# A nanobody against a BON domain-containing protein

A serine flanked by a glutamate and an aspartate marks the end of a helix in the target, a BON domain-containing protein from a Caldilineaceae bacterium. That helix, a second helix and their adjoining loops form the site considered here. Nothing has been tested at the bench: the structures and all effects on binding are computed.

Target sequence: MRIPFLTKRFNDNALDQCVMVSLESDGLIDVTRLAIKSDNGVITIAGRTRNVFEKKRVGNVAQQGLDAAGLRFQQIVDRIVIE

Starting nanobody: QVQLQESGGGVVGPGGSLRLACAFSGRTEKVAAWAWFRQTPGEERDFVAAIFNKNDRTSYGDFVEGRFTITRDNAKNTVNLQMNFLKPEDTADYYCAALGPKDFGGPKFYWGQGTQVTVSS

This is the structural model for those sequences.
Amino acid sequence: MRIPFLTKRFNDNALDQCVMVSLESDGLIDVTRLAIKSDNGVITIAGRTRNVFEKKRVGNVAQQGLDAAGLRFQQIVDRIVIE
Amino acid sequence: QVQLQESGGGVVGPGGSLRLACAFSGRTEKVAAWAWFRQTPGEERDFVAAIFNKNDRTSYGDFVEGRFTITRDNAKNTVNLQMNFLKPEDTADYYCAALGPKDFGGPKFYWGQGTQVTVSS
């Protein structure tokens, strides 16, 4: 649902691509088991990681990649399940 | 460090083509991916394309719609962006970037100086 009074536009495709590129470039994250979807600047990362360290690393790398590219976003929502 | 120099920008009419080149040098053996971003004044950078060193996999921003192609030429040490069917909204400064491998400090981006593309009607 869109809130009409939030007129700021987020480039959700750029957010998705920047996160994916950052995660894949990291080398310690298996991106093939992850899905990234942004909606109005809320970036949801879902899927599976092998352990809690990888799960935490996914969030950190995503945040740092967006910051390094200078992209605005609202929040990162971690929906990753540890197998 | 990684050094990046873009070239190939210019002025072109709608529907035209340009080929951007990004010459890279320095310590590039640990670069994980090469990318193009673009930016207009007062706006955030926008993702255009990336190519990964490990497997030559590519990705593109949605606005590209099949019109651009990123390639890497290891013999010439360049990353290139072929831009076809250019539209006025493609007008921007185009930046080449190198993404290095990460430690716990997070992703590191190395940026070129940019090359201006102007699509005028």

Numbering runs sequentially along each chain and follows no antibody scheme. In the starting model, the nanobody's CDR1 meets target Ser25, CDR2 meets Val21 and Glu24, and CDR3 reaches across both helices. The framework also takes part, with Phe37 against target Ala69, Phe47 along the first helix and Glu44 paired with target Arg72. Edits are always in the nanobody, and each variant is compared with the baseline, the best design up to that point.

1. P107L, in CDR3, is predicted to strengthen binding. The proline lies against target Val61, Gln64 and Gly65, whereas leucine reaches Ser22 on the other helix and forms a backbone hydrogen bond with Gln64. A longer side chain and the backbone NH that proline lacks probably help it link the helices. This variant becomes the baseline.

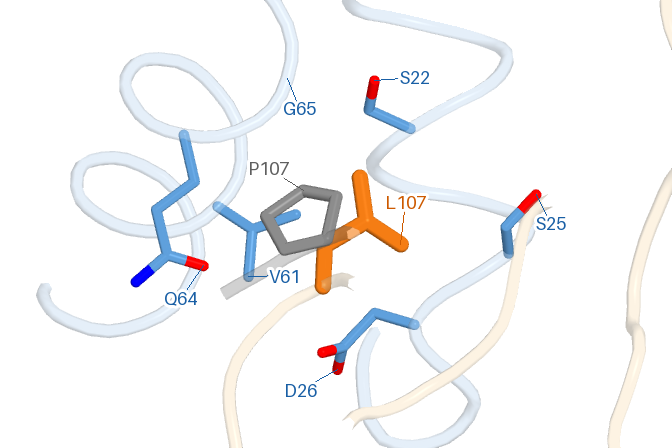
P107L near target Ser22, Val61, Gln64 and Gly65, with the old side chain gray, the new one orange and target residues blue. Here and below, any dashes link polar atoms that lie close in one sampled model; some don't hold up in repeat predictions, and the text doesn't count them.

2. Together, A32T in CDR1, R57F in CDR2 and G105R in CDR3 come out far behind in the prediction. Thr32 adds a hydrogen bond to target Ser25, but Phe57 cannot keep the arginine's salt bridge with target Glu24, and Arg105 only grazes target Gln64. The lost charge pair is a plausible cause, though it is not tested alone.

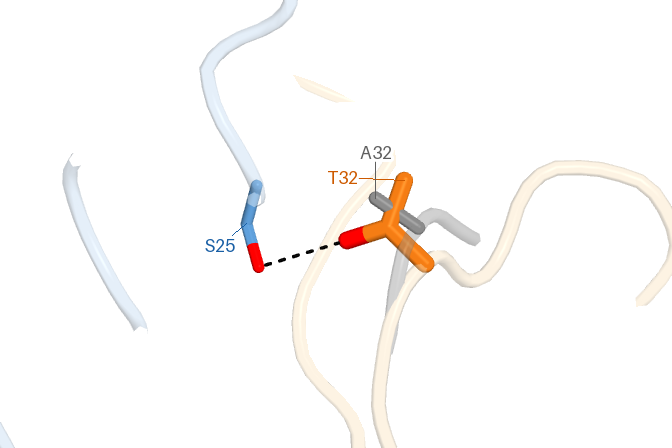
A32T beside target Ser25.

3. A33H, L99R, P101V and F109R are expected to reduce affinity sharply, and the model cannot place the variant reliably. In the baseline, the first three positions skim the target around Ser25, while Phe109 rests on target Ala68. Arginines may be too long and too polar for these surfaces, but there are no dependable new contacts to confirm it.

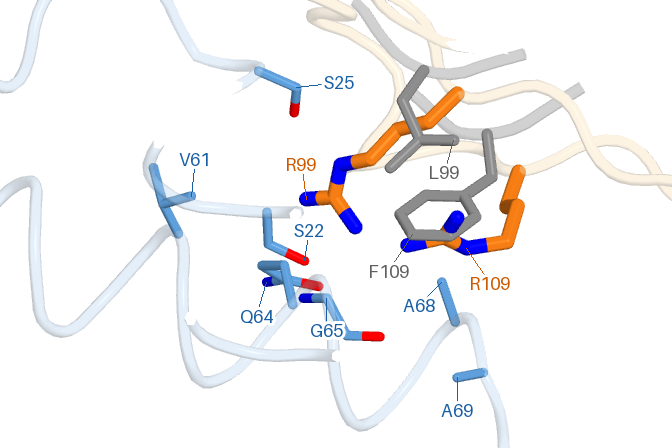
F109R and L99R with target Ser22, Ser25, Gln64, Ala68 and Ala69.

4. With R57N, L99A and G106L, predicted binding is much weaker. Ala99 meets target Val21 and Leu106 meets Gln64, but Asn57 gives up the salt bridge to Glu24. The nanobody also shifts, losing framework contacts with target Val21, Ala69 and the Arg72 backbone. The new loop contacts appear to be poor compensation.

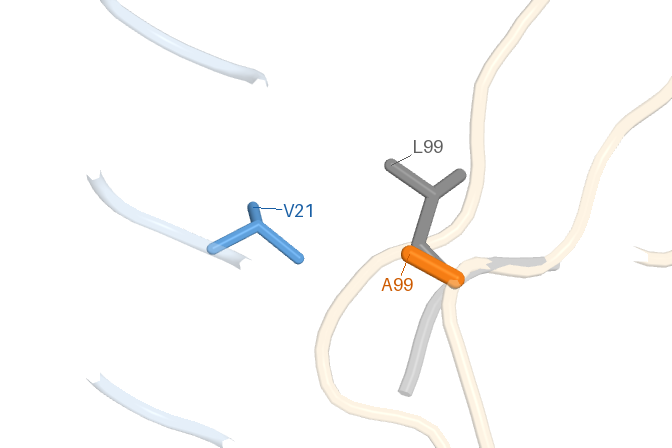
L99A near target Val21, with the old binder laid onto the new pose.

5. A32L alone is predicted to weaken binding greatly. Leucine touches target Ser25 as alanine does, yet elsewhere Phe37 leaves target Ala69 and Asp62 loses a hydrogen bond to target Asn13. A bulky group here may lever the framework away from its seat.

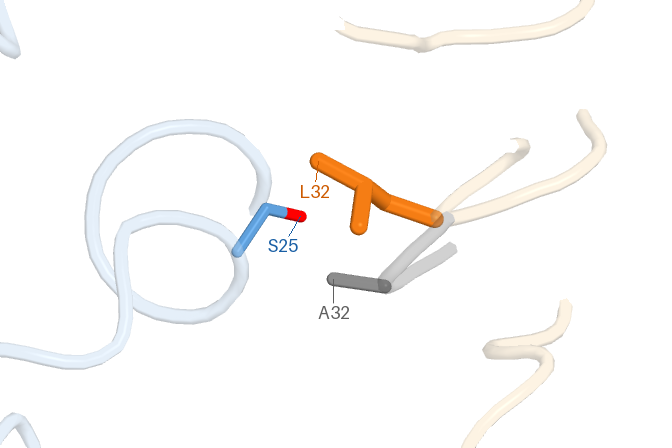
A32L against target Ser25.

6. The combination of A32N, L99I, P101K and G106P comes out ahead in the prediction. Asn32 keeps the contact with target Ser25 and hydrogen-bonds to its backbone, a suitable job for a short amide at a helix end. Ile99 settles against the same serine. Lys101 forms a salt bridge with target Asp26, although it also approaches the like charge of the target's own Arg57. Pro106, like the glycine before it, only brushes target Gln64, and a hydrogen bond from Asp62 to target Asn13 is lost. No single edit can be credited, and all four pass into the baseline.

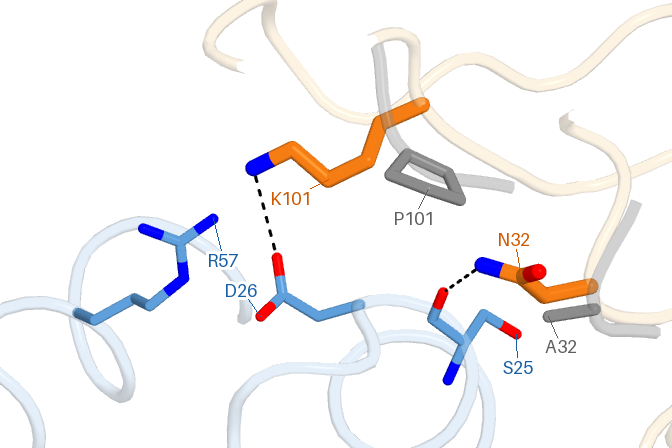
A32N and P101K with target Ser25, Asp26 and Arg57.

7. K102Q leaves predicted affinity essentially unchanged. Neither lysine nor glutamine holds a lasting contact with the target from this CDR3 position, so its charge seems to matter little. The baseline keeps the lysine.

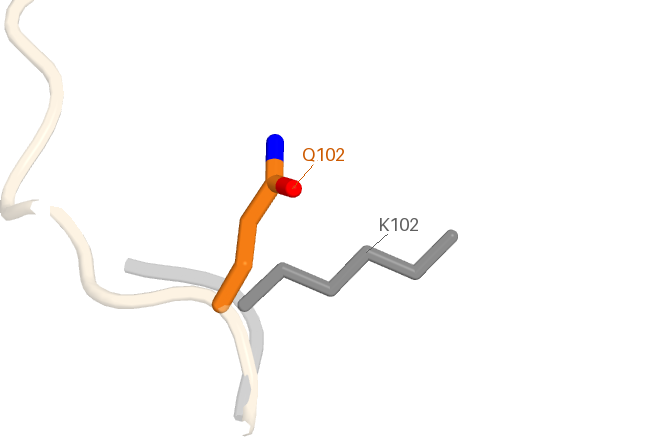
K102Q, with no target residue near enough to be drawn.

8. V31P, N53I and F104G, one in each CDR, are expected to reduce affinity. None of these positions engages the target steadily before or after, and hydrogen bonds to target Asn13 and Asp26 even appear elsewhere. The contacts do not explain the loss, which might arise from altered loop shape or flexibility.

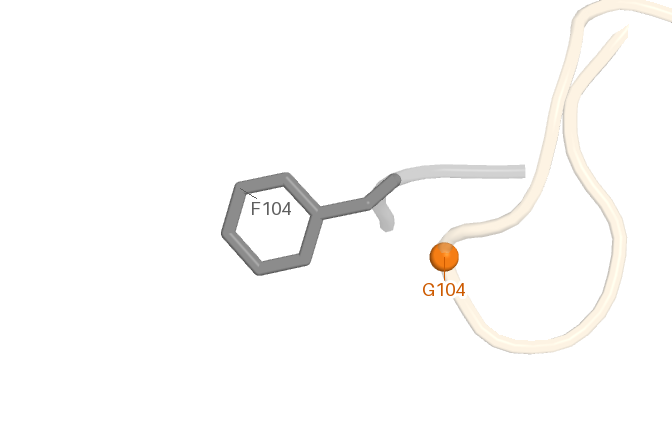
F104G, with the old binder laid onto the new pose and no target residue near enough to be drawn.

9. A variant carrying N32D, F52W and L107P falls far behind in the prediction, with no trustworthy binding mode. Asp32 would bring negative charge near target Glu24 and Asp26, and Trp52 enlarges a ring that already lies against Val21 and Glu24. Pro107 undoes the first variant's gain. Any of these could contribute.

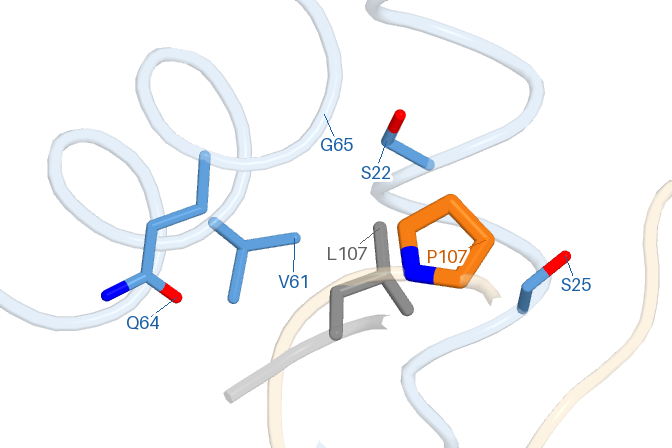
L107P among target Ser22, Ser25, Val61, Gln64 and Gly65.

10. L107I is predicted to weaken binding. Isoleucine retains the leucine's contact with target Ser25 but loses both Ser22 and the backbone hydrogen bond to Gln64. New contacts from Ile99 and Pro106 do not make up the difference. Since the two residues are isomers, shape is the likely reason: branching next to the backbone seems to fit less well between the helices.

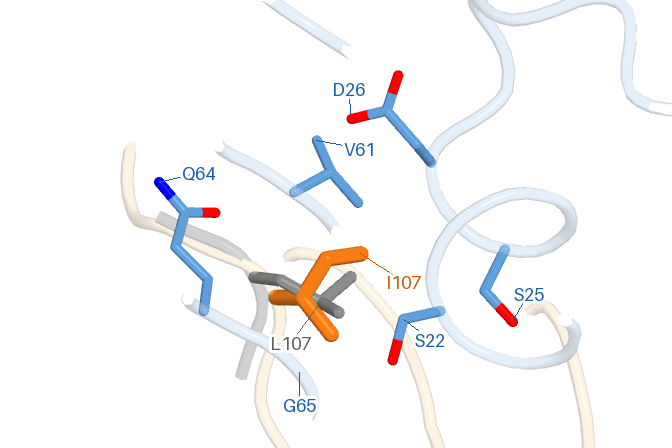
L107I with target Ser22, Ser25 and Gln64.

11. For A50P, L107G and F109V, the expected reduction in affinity is large, and the model finds no convincing complex. Glycine removes the side chain that reaches target Ser22 and Ser25, and valine shrinks the group covering Ala68. Proline at position 50, on the fringe of target Val21, may also distort the strand leading into CDR2.

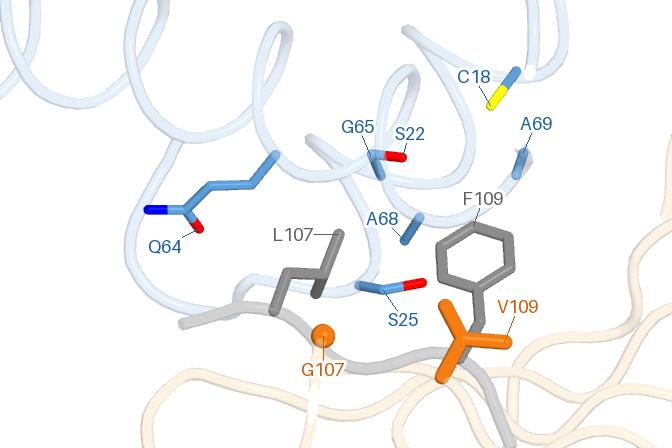
L107G and F109V near target Ser22, Ser25, Gln64 and Ala68, with the variant laid onto the earlier design's pose.

12. A33G, R57K, S59R and I99P come out far behind in the prediction. Locally much looks sound: Lys57 preserves the salt bridge to target Glu24, Arg59 reaches Gln17 and Met20, and Pro99 touches Val21 as well as Ser25. However, Gly33 loses a faint contact with Ser25, and the framework slips off target Ala69 and Leu71. The contacts only partly explain so large a drop, but a positive charge at position 57 is evidently no guarantee.

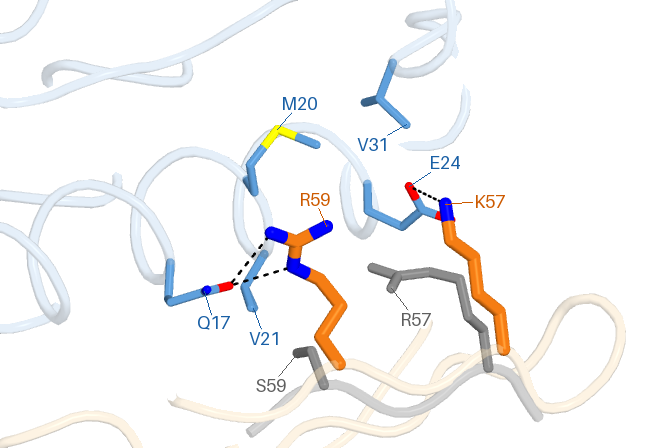
S59R and R57K with target Gln17, Met20, Val21 and Glu24.

13. Combining F52N, R57P and F109G is predicted to weaken binding severely, leaving the nanobody's placement uncertain. The edits remove the rings that cover target Val21 and Ala68, along with the charge that pairs with Glu24. Their separate costs cannot be read from this variant.

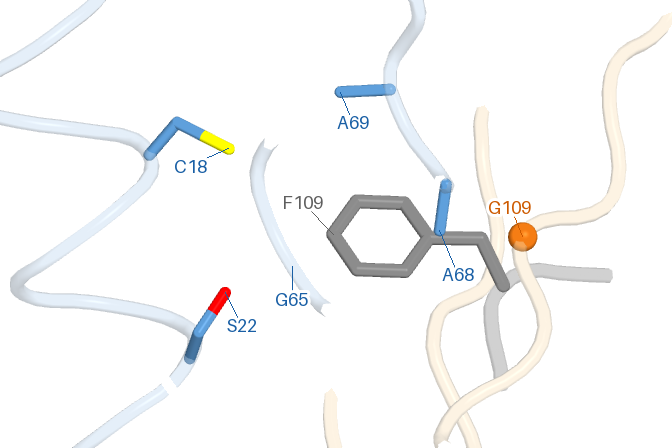
F109G near target Cys18, Ser22, Gly65, Ala68 and Ala69.

14. N32H is expected to reduce affinity. Histidine still touches target Ser25 but lacks the asparagine's hydrogen bond to its backbone. Framework contacts with target Ala69 and Leu71 disappear, and Asp46 takes over from Asp62 at target Asn13. Polarity alone seems insufficient when the side chain is this large.

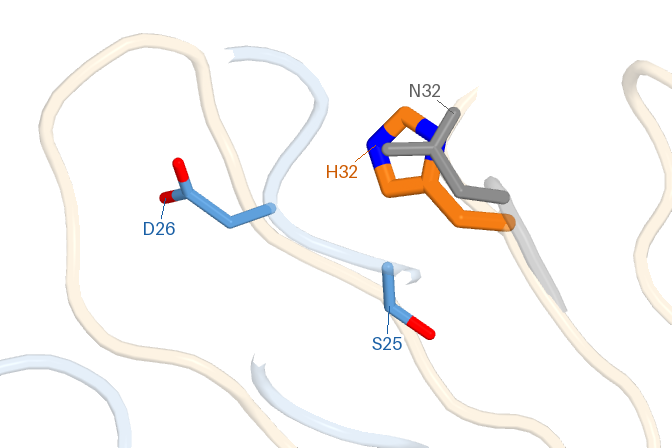
N32H beside target Ser25 and Asp26.

15. F52D puts the design far behind in the prediction. The phenylalanine lies against target Val21 and Glu24, whereas aspartate gives up that packing and places a negative charge next to the glutamate. Repulsion, added to the loss of a nonpolar surface, is the likely explanation.

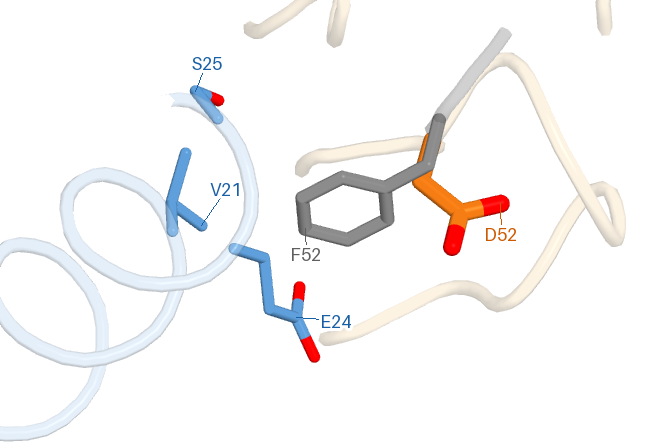
F52D with target Val21, Glu24 and Ser25.

16. With N32L, the model expects a steep fall in affinity. Leucine remains against target Ser25 but cannot hydrogen-bond to its backbone, and the framework again lets go of target Ala69 and Leu71. Leucine has now fared badly in place of both alanine and asparagine, which suggests that position 32 has little room for nonpolar bulk.

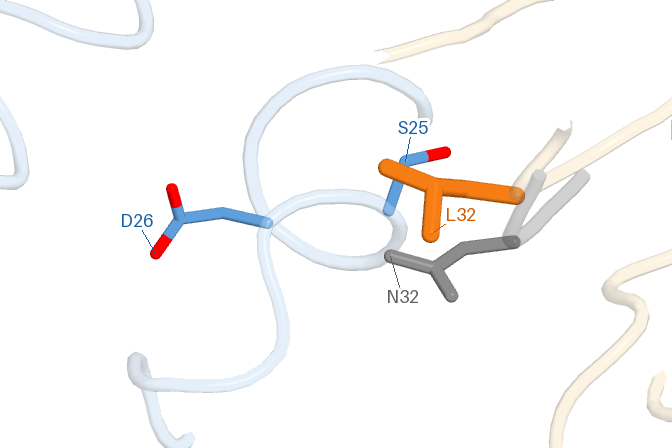
N32L beside target Ser25 and Asp26.

17. N32R, F52Y, S59W and F109D are jointly predicted to weaken binding greatly, and no reliable arrangement emerges. The first three add bulk along the helix bearing target Val21 and Ser25, while Asp109 substitutes a charge for the ring on target Ala68. Crowding and the cost of burying a charge are both possible causes.

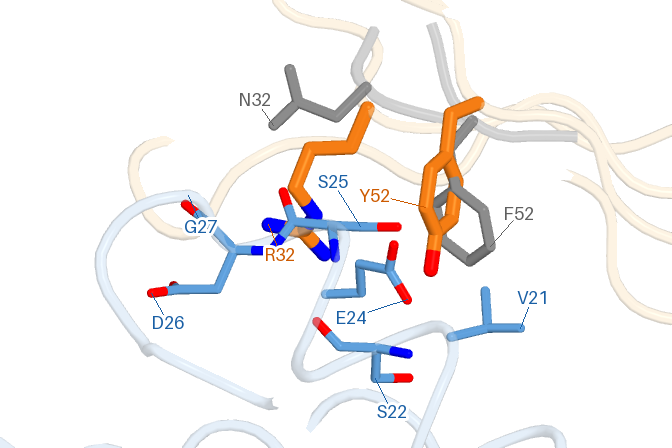
N32R and F52Y near target Val21, Glu24, Ser25 and Asp26, with the variant laid onto the earlier design's pose.

18. The set R57L, S59T, L107R and F109Y comes out far behind in the prediction. Thr59 gains a hydrogen bond to target Gln17, and Tyr109 adds one to Ser22 while staying on Ala68. Against this, Leu57 and Arg107 hold no stable contact, and the salt bridges to target Glu24 and Asp26 are gone. The new hydrogen bonds apparently cannot replace those anchors.

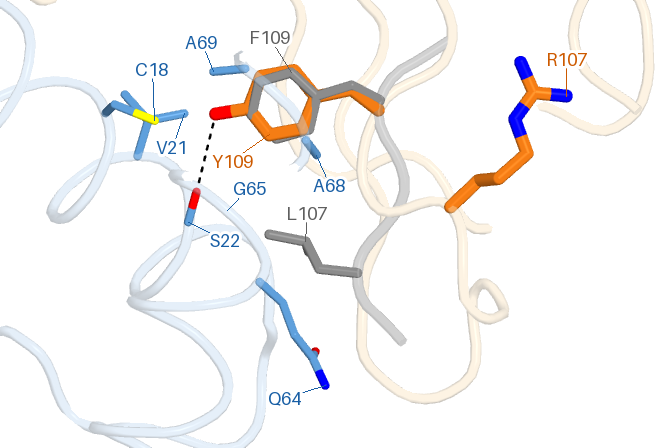
F109Y and L107R with target Ser22, Gln64, Gly65 and Ala68.

19. F52V, N55T and K101P are expected to enhance affinity. Val52 keeps the contact with target Glu24 but leaves Val21, which Ala50 now meets as Phe47 withdraws. The nanobody's Arg57 lies closer along Glu24, and Arg45 hydrogen-bonds to the backbone of target Ala69. Thr55 drops a marginal contact with Glu24. Restoring Pro101 sacrifices the salt bridge to target Asp26 but removes the like charge near target Arg57. A smaller residue at position 52 may let the nanobody seat better, although the edits are not separated. All three are kept.

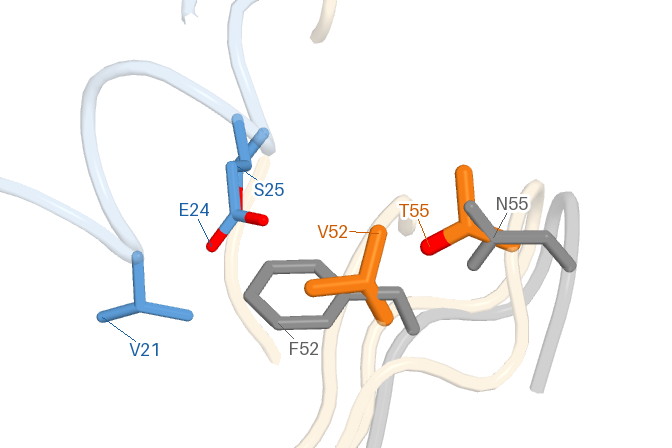
F52V and N55T near target Val21, Glu24 and Ser25.

This last variant is the best overall. It carries A32N, F52V, N55T, L99I, G106P and P107L, comes out far ahead of the starting nanobody in the prediction, and has a confidently modelled interface.

Final nanobody: QVQLQESGGGVVGPGGSLRLACAFSGRTEKVNAWAWFRQTPGEERDFVAAIVNKTDRTSYGDFVEGRFTITRDNAKNTVNLQMNFLKPEDTADYYCAAIGPKDFGPLKFYWGQGTQVTVSS

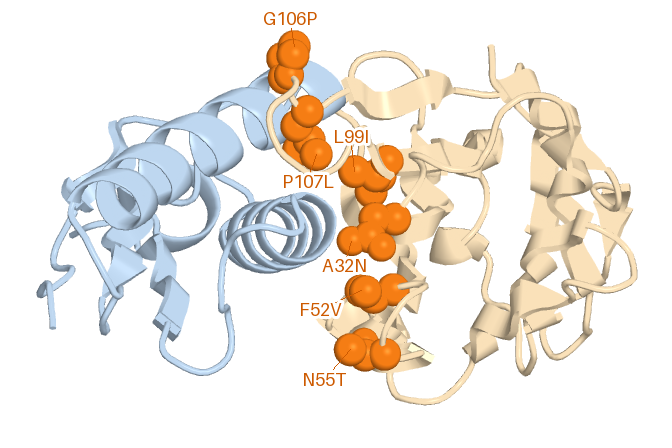
The final complex, with the target pale blue, the nanobody pale orange and the side chains that differ from the start as orange spheres.

The predictions favor a binder that fits closely around target Ser25 and spans both helices. Position 32 suits a small side chain, with asparagine able to reach the Ser25 backbone, while leucine and histidine each lower predicted affinity. Position 107 prefers leucine to proline or isoleucine, apparently because it touches target Ser22 while its backbone bonds to Gln64. Ile99 and Ala50 provide compact nonpolar cover for target Val21, and Phe104 rests on Leu28.

At target Glu24, the favored arrangement is the nanobody's Arg57 with a nonpolar neighbor at position 52, where valine serves and aspartate should be avoided. Phe109 covers the small target residues Gly65, Ala68 and Ala69. Every variant replacing it or the nanobody's Arg57 fares much worse, though always in company with other edits. A salt bridge to target Asp26 appears dispensable.

The predictions also favor keeping the framework seated, with Phe37 and Arg45 at target Ala69, Glu44 at Arg72, and Asp46, Phe47 and Asp62 along the stretch from Asn11 to Gln17. Loop edits that add a local contact while dislodging Phe37 are best avoided.